Nanobody edits against a Gemmatimonas four helix bundle protein

The target, a four helix bundle protein from Gemmatimonas: MQDPANIQAWHRAIELAVRVHRITRSIRRAEAPGLASQLRRAVGSIPTNIAEGVGQPTAADCARFLSYAISSAFEVESHLVLAEKLGLRLPGIGDAIDETRQVRRMTYGLRQHFVRKAADEKAAAKGKEASRPSDLPPPP

The starting nanobody: QVQLVESGGGLVQVGGSLRLSCVVSGSIFSIYVVGWYRQAPGKRREMVADIAHNGFAHYAGSVKGRFTISRDNAKKTSYLQMNNVKPEDTGVYYCRLYMLGGYWGQGTQVTVSS

A model of the two together, with the target as the first chain:
């Protein structure tokens, strides 16, 4: 996790997880059975998938794990928005929804970087197959 | 102490079906991706499928449409349903939990015979 953008996305996802965990302590079970555990699961998955993704050996695998992180972020947003629409009085829920969206957008941008990089890696591999690299200078 | 135990391997005829299970203990399971890999003799271990906490899954092209990965977070278990198996599906199948560098099971042998 060496790229500043990767570190920033991961860091914000960790902070979001802490924020949402705090919000889940205010969810009364009788009002929303299972919601707190589902939120904790989904929000915890965001930073773990970002971290796993940026550690992958190929850009395609990076993008796969970032897609998992984005799916988790959509799930968190859906749960929070539903809780708000159901009228649950959860302090800080509006800010949590906004931060979830920001983390999702940041993670999506990072994923798109790796999608482009995966396409470049595939094109470079195909170029090597079509043209023997005997005429290329050795790397320094 | 994290442990992953695969089961359900064995001999299966070409075109047949087999269901593998992986039980995880000693760790939080529900937030992590779990995957299945396989290794044929003399070949590198390759990813077969993996699945996120919410059921979102990815498959290797060679098994797409024939294999289905699933998970049961309450039982800390992942399943790999293998349908319409082919001789090239023969190998040792490993479960992986993607938690800080990954944890692996010891593997279960699948042998496809005609």
């Amino acid at each position: 996790m060496q790229d500043p953008a990767n570190i920033q996305a991961w860091h914000r996802a960790i902070e979001l997880a802490v924020r949402v965990h705090r919000i889940t302590r205010s969810i009364r079970r009788a009002e929303a059975p299972g919601l707190a555990s589902q939120l904790r699961r989904a929000v915890g998955s965001i930073p773990t998938n970002i971290a796993e993704g940026v550690g992958q050996p190929t850009a395609a695998d990076c993008a796969r794990f970032l897609s998992y992180a984005i799916s988790s972020a959509f799930e968190v947003e859906s749960h929070l928005v539903l809780a708000e629409k159901l009228g649950l009085r959860l302090p800080g829920i509006g800010d949590a929804i906004d931060e979830t969206r920001q983390v999702r957008r940041m993670t999506y941008g990072l994923r798109q970087h790796f999608v482009r990089k995966a396409a470049d890696e595939k094109a470079a591999a195909k170029g090597k197959e079509a043209s023997r690299p005997s005429d290329l200078p050795p790397p320094p | 102490q994290v442990q992953l135990v695969e089961s359900g391997g064995g001999l299966v005829q070409v075109g047949g079906s087999l269901r593998l299970s992986c039980v995880v203990s000693g760790s939080i399971f529900s937030i992590y991706v779990v995957g299945w890999y396989r290794q044929a003799p003399g070949k590198r271990r390759e990813m077969v499928a993996d699945i996120a906490h919410n059921g979102f899954a990815h498959y290797a092209g060679s098994v797409k449409g024939r294999f289905t990965i699933s998970r049961d977070n309450a039982k800390k278990t992942s399943y790999l349903q293998m349908n319409n198996v082919k001789p090239e599906d023969t190998g040792v199948y490993y479960c992986r939990l993607y938690m800080l560098g990954g944890y692996w099971g010891q593997g279960t042998q699948v042998t496809v015979s005609s």

The site is mostly helical. Binder CDR1 residues S30, I31 and Y32 lie along target R41, G44, S45 and T48. CDR2 surrounds target Y68, reaching R64 on one side and a polar patch of S71, S72 and E75 on the other, while CDR3 meets target E52 and F65. Numbering is sequential along each chain and follows no antibody scheme.

All structures and effects here come from computation, not from experiment. Each mutant is made from, and compared with, the best design so far, called the parent sequence.

V33→I is predicted to destabilize the complex severely. In CDR1, V33 rests against target F65 and Y68, and with isoleucine the model finds no reliable binding pose. The contacts do not explain so large an effect from an added methyl group.

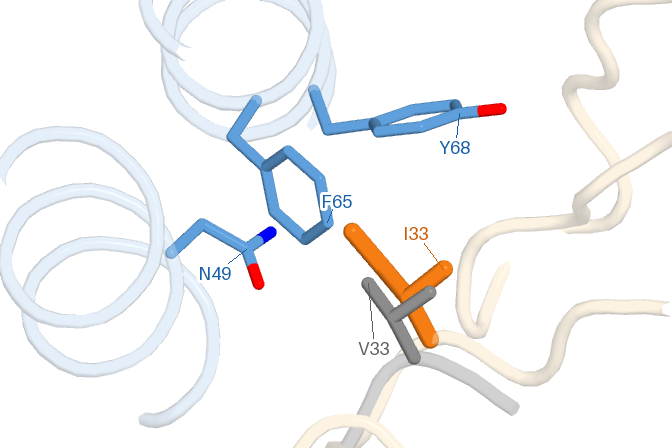
V33→I beside target N49, F65 and Y68, with the old side chain gray, the new one orange and target residues blue. Throughout, dashed lines are the polar contacts of just the one model drawn; the text counts only contacts that most of the models share.

N54→L, in CDR2, gives a far poorer predicted binder. The asparagine hydrogen-bonds to target S71 and E75, whereas the mutant cannot be placed with confidence. Leucine is similar in size but lacks the amide, so it probably leaves this polar patch unsatisfied.

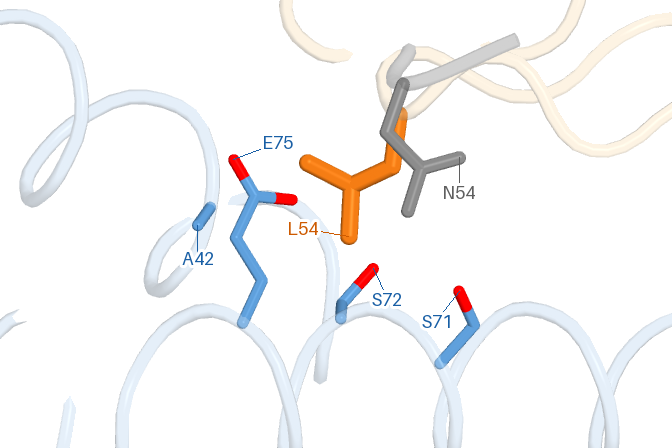
N54→L, overlaid on the parent pose, with target A42, S71, S72 and E75.

Y98→H, in CDR3, is predicted to be beneficial and joins the parent sequence. Histidine keeps the tyrosine's packing against target E52 and F65 and adds a hydrogen bond to E52. Its smaller ring may bring a donor within better reach of the carboxylate.

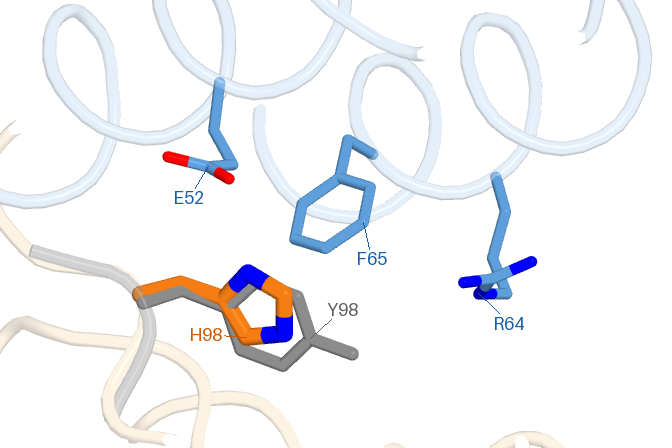
Y98→H with target E52, R64 and F65.

The mutant combining Y32→L, H53→F and G101→T underperforms badly in silico and has no dependable pose. In the parent sequence, Y32 leans on target T48 and G101 makes no lasting contact. Binder H53 fits against target A42, S45 and S72 and hydrogen-bonds to S45, S72 and E75. A phenylalanine ring cannot supply those bonds, a plausible cause, though the edits are not tested separately.

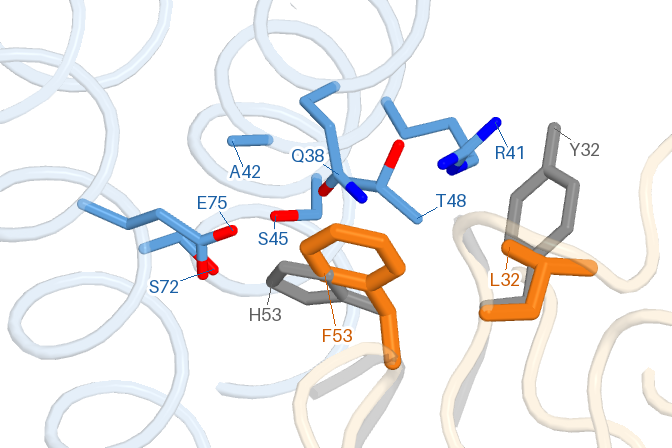
H53→F and Y32→L with target Q38, R41, A42, S45, T48, S72 and E75.

F56→N, in CDR2, is predicted to stabilize the complex and is carried forward. Asparagine still touches target Y68, as phenylalanine does, and also hydrogen-bonds to target S71. An amide seems to suit this border between an aromatic ring and the polar patch. Meanwhile, binder I31 trades its backbone hydrogen bond with target S45 for packing.

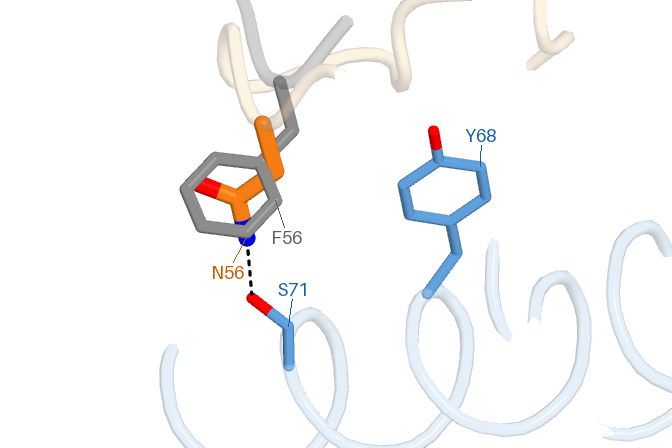
F56→N with target Y68 and S71.

With S30→A, D50→L and H58→Y, the nanobody is much less likely to bind, by the model, and no clear pose emerges. Before the edits, S30 touches target R41, and H58 lies against target R64 with a backbone hydrogen bond to Y68. Binder D50 forms a salt bridge with R64 and both packs and hydrogen-bonds with Y68. Losing that carboxylate is the likeliest cost, but the other edits may contribute.

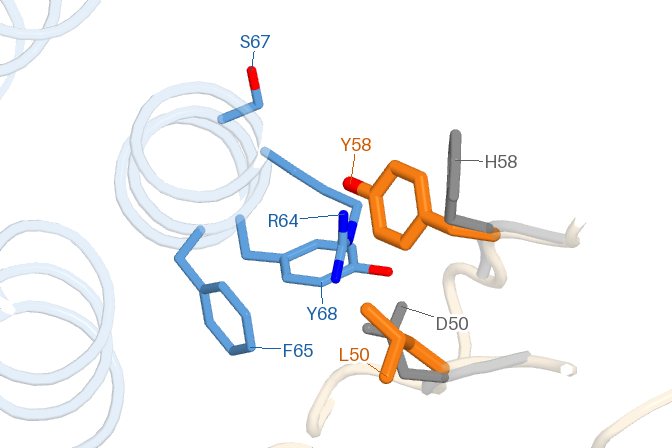
H58→Y and D50→L, overlaid on the parent pose, with target R64, F65, S67 and Y68.

Together, N54→Q and H98→W are predicted to be strongly deleterious. The mutant has no trustworthy placement. Both edits enlarge a hydrogen-bonding side chain: N54 bonds to target S71 and E75, and H98 to target E52 while touching F65. The replacements still carry donors, so reach or bulk at either position may be the problem.

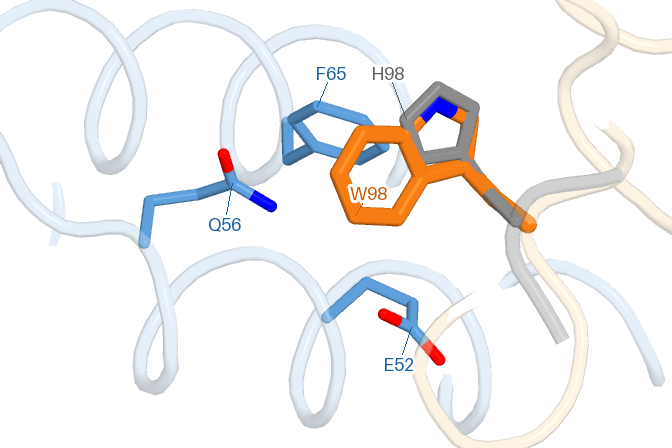
H98→W with target E52, Q56 and F65.

V33→I, now on the parent sequence carrying H98 and N56, underperforms in silico. This time isoleucine is modelled in place, keeping the valine's contacts with target F65 and Y68 and extending to N49. Extra contact evidently need not mean a better fit, and valine stays.

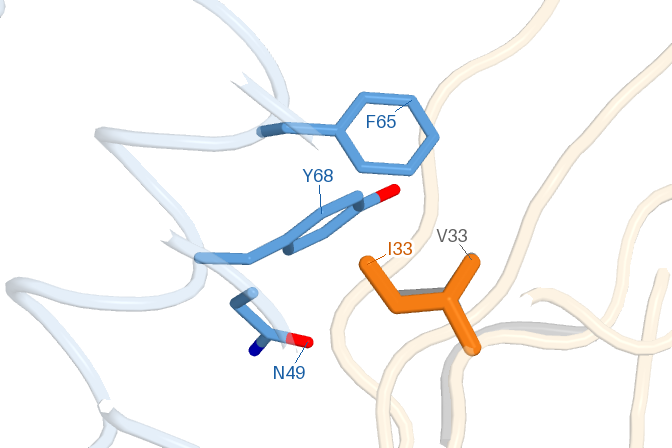
V33→I with target N49, F65 and Y68.

N54→T yields a poorer predicted binder. Threonine merely rests against target S71, and the asparagine's hydrogen bonds to S71 and E75 disappear. Alongside the leucine and glutamine mutants, this suggests that the position needs a polar group at asparagine's particular reach.

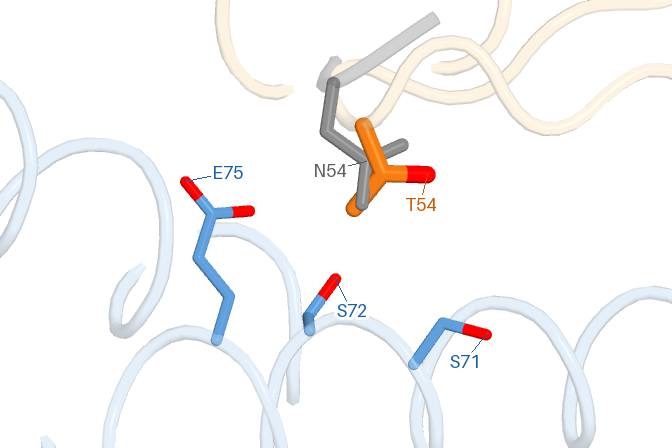
N54→T with target S71, S72 and E75.

The pair H58→S and M99→R outperforms the parent sequence in silico, and both edits are kept. In CDR2, serine retains the contact with target R64 and the backbone hydrogen bond to Y68, and gains further hydrogen bonding to Y68. In CDR3, arginine only grazes target E52, where methionine has no persistent contact. Binder I31 switches back from packing to a backbone hydrogen bond with target S45. Either the new hydroxyl or the positive charge near E52 could account for the gain.

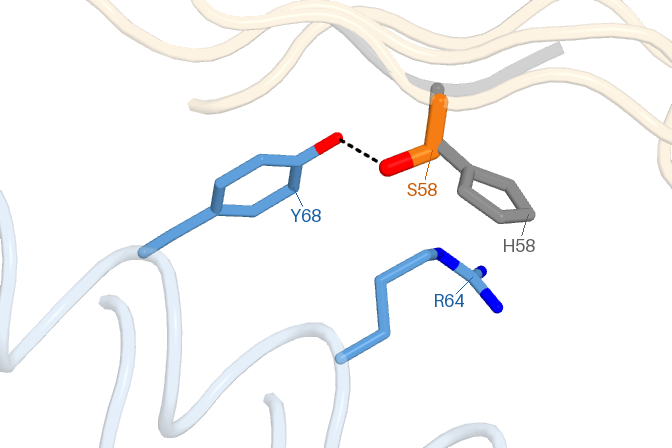
H58→S with target R64 and Y68.

Y32→N with V33→Y is predicted to destabilize the complex greatly, leaving the pose uncertain. These CDR1 edits remove the ring that lies on target T48 and put a large ring where valine meets target F65 and Y68. Lost packing, crowding or both could be responsible.

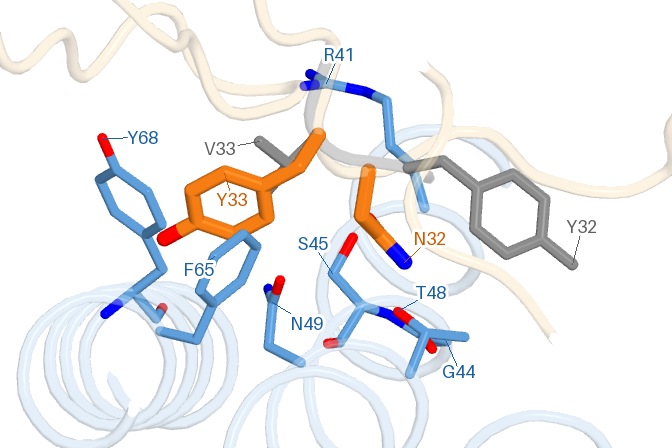
V33→Y and Y32→N, overlaid on the parent pose, with target R41, G44, S45, T48, N49, F65 and Y68.

R99→P makes binding far less likely, by the model. Proline brushes target E52 as lightly as arginine does, while in CDR2 binder H53 loses its hydrogen bond to target S72. The local contacts explain little. Proline removes a charge and restricts the backbone, which may disturb CDR3.

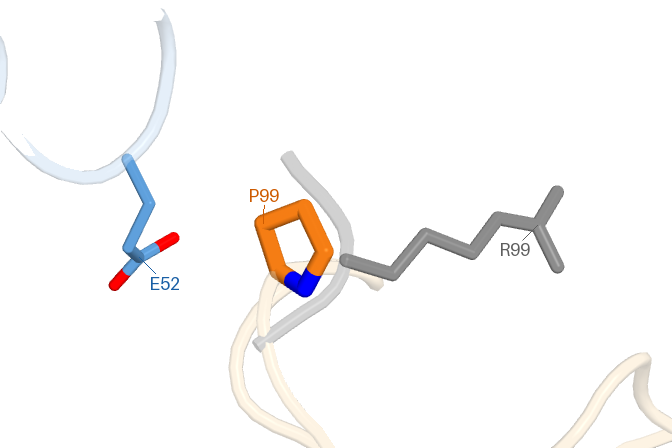
R99→P with target E52.

Combining V33→I, S58→A and L100→N gives a better predicted binder, which becomes the parent sequence. I33 again adds target N49 to its contacts with F65 and Y68. A58 gives up the serine's extra hydrogen bond to Y68 but keeps the backbone bond and the R64 contact. Whereas L100 only skims target A51 and E52, N100 and its neighbor G101 make backbone hydrogen bonds with E52.

In exchange, binder R96 loses a salt bridge with E52, binder N54 loses its bond to S71, and binder I31 returns from hydrogen bonding to packing at S45. Since V33→I alone is unfavorable in earlier backgrounds, the new CDR3 bonding is an attractive explanation, but no edit can be singled out.

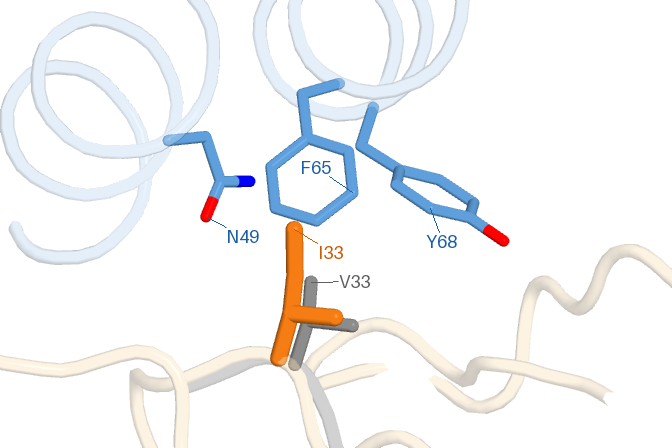
V33→I with target N49, F65 and Y68.

I31→T, Y32→F and R99→E are jointly predicted to be highly deleterious, and the model settles on no convincing pose. Threonine offers less nonpolar surface where I31 covers target R41, G44 and S45, and phenylalanine drops the hydroxyl from the ring on target T48. Glutamate brings a like charge near target E52. Any of these could matter.

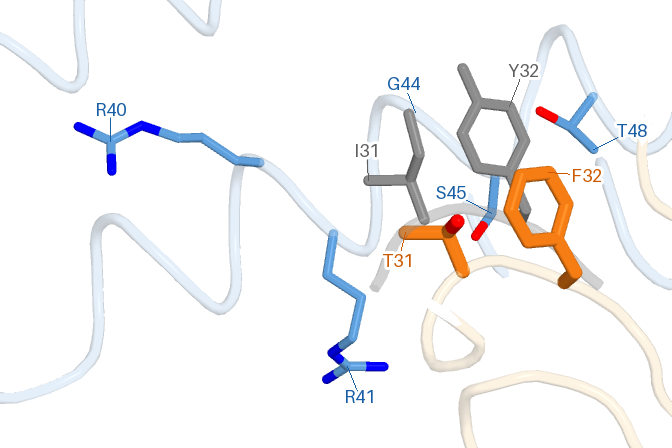
I31→T and Y32→F with target R40, R41, G44, S45 and T48.

G102→R, in CDR3, underperforms by a wide margin in silico. Glycine has only a glancing contact with target E52, and arginine finds no stable partner despite its complementary charge. Binder H98 regains a hydrogen bond to E52 that has lapsed in the parent sequence. These contacts do not account for the drop; the loop may need glycine's flexibility.

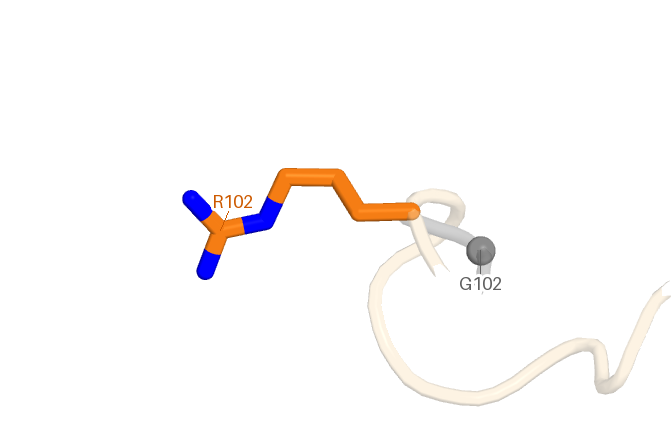
G102→R, with no target residue near enough to be drawn.

H98→N produces a much poorer predicted binder, with no well-defined pose. In the parent sequence, histidine packs against target E52 and F65. Asparagine can hydrogen-bond but has no ring, so the packing that both histidine and tyrosine provide probably matters here.

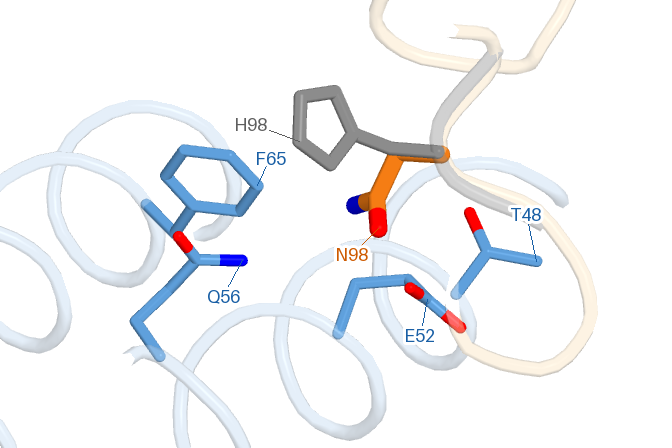
H98→N, overlaid on the parent pose, with target T48, E52, Q56 and F65.

The best design overall carries V33→I, F56→N, H58→A (by way of serine), Y98→H, M99→R and L100→N. It is a far better predicted binder than the starting nanobody, and its interface is modelled with confidence.

Its sequence: QVQLVESGGGLVQVGGSLRLSCVVSGSIFSIYIVGWYRQAPGKRREMVADIAHNGNAAYAGSVKGRFTISRDNAKKTSYLQMNNVKPEDTGVYYCRLHRNGGYWGQGTQVTVSS

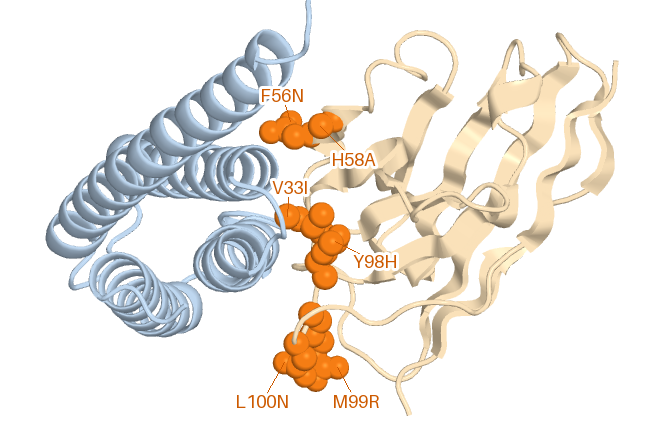
The whole final complex, with the target pale blue, the binder pale orange and side chains that differ from the start as orange spheres.

Against this target, the predictions favor a CDR2 of closely fitted polar side chains. Binder D50 pairs with target R64 and Y68, H53 hydrogen-bonds to target S72 and E75, N54 to E75, and N56 to S71. Small residues at binder positions 52 and 58 sit by target Y68, and framework M47 touches R64. In CDR1, the favored design relies on packing, with I31 over target R41, G44 and S45, Y32 on T48, and valine or, depending on the background, isoleucine at 33 against F65 and Y68. In CDR3, it has a compact ring at 98 against target E52 and F65, and backbone hydrogen bonds from N100 and G101 to E52.

The predictions disfavor leucine or threonine at binder position 54, asparagine at 98, proline at 99 and arginine at 102. Nonpolar residues at 50 or 53, glutamine at 54, bulky rings such as Y33 or W98, and an acid at 99 also look worth avoiding, although that evidence comes only from combined edits.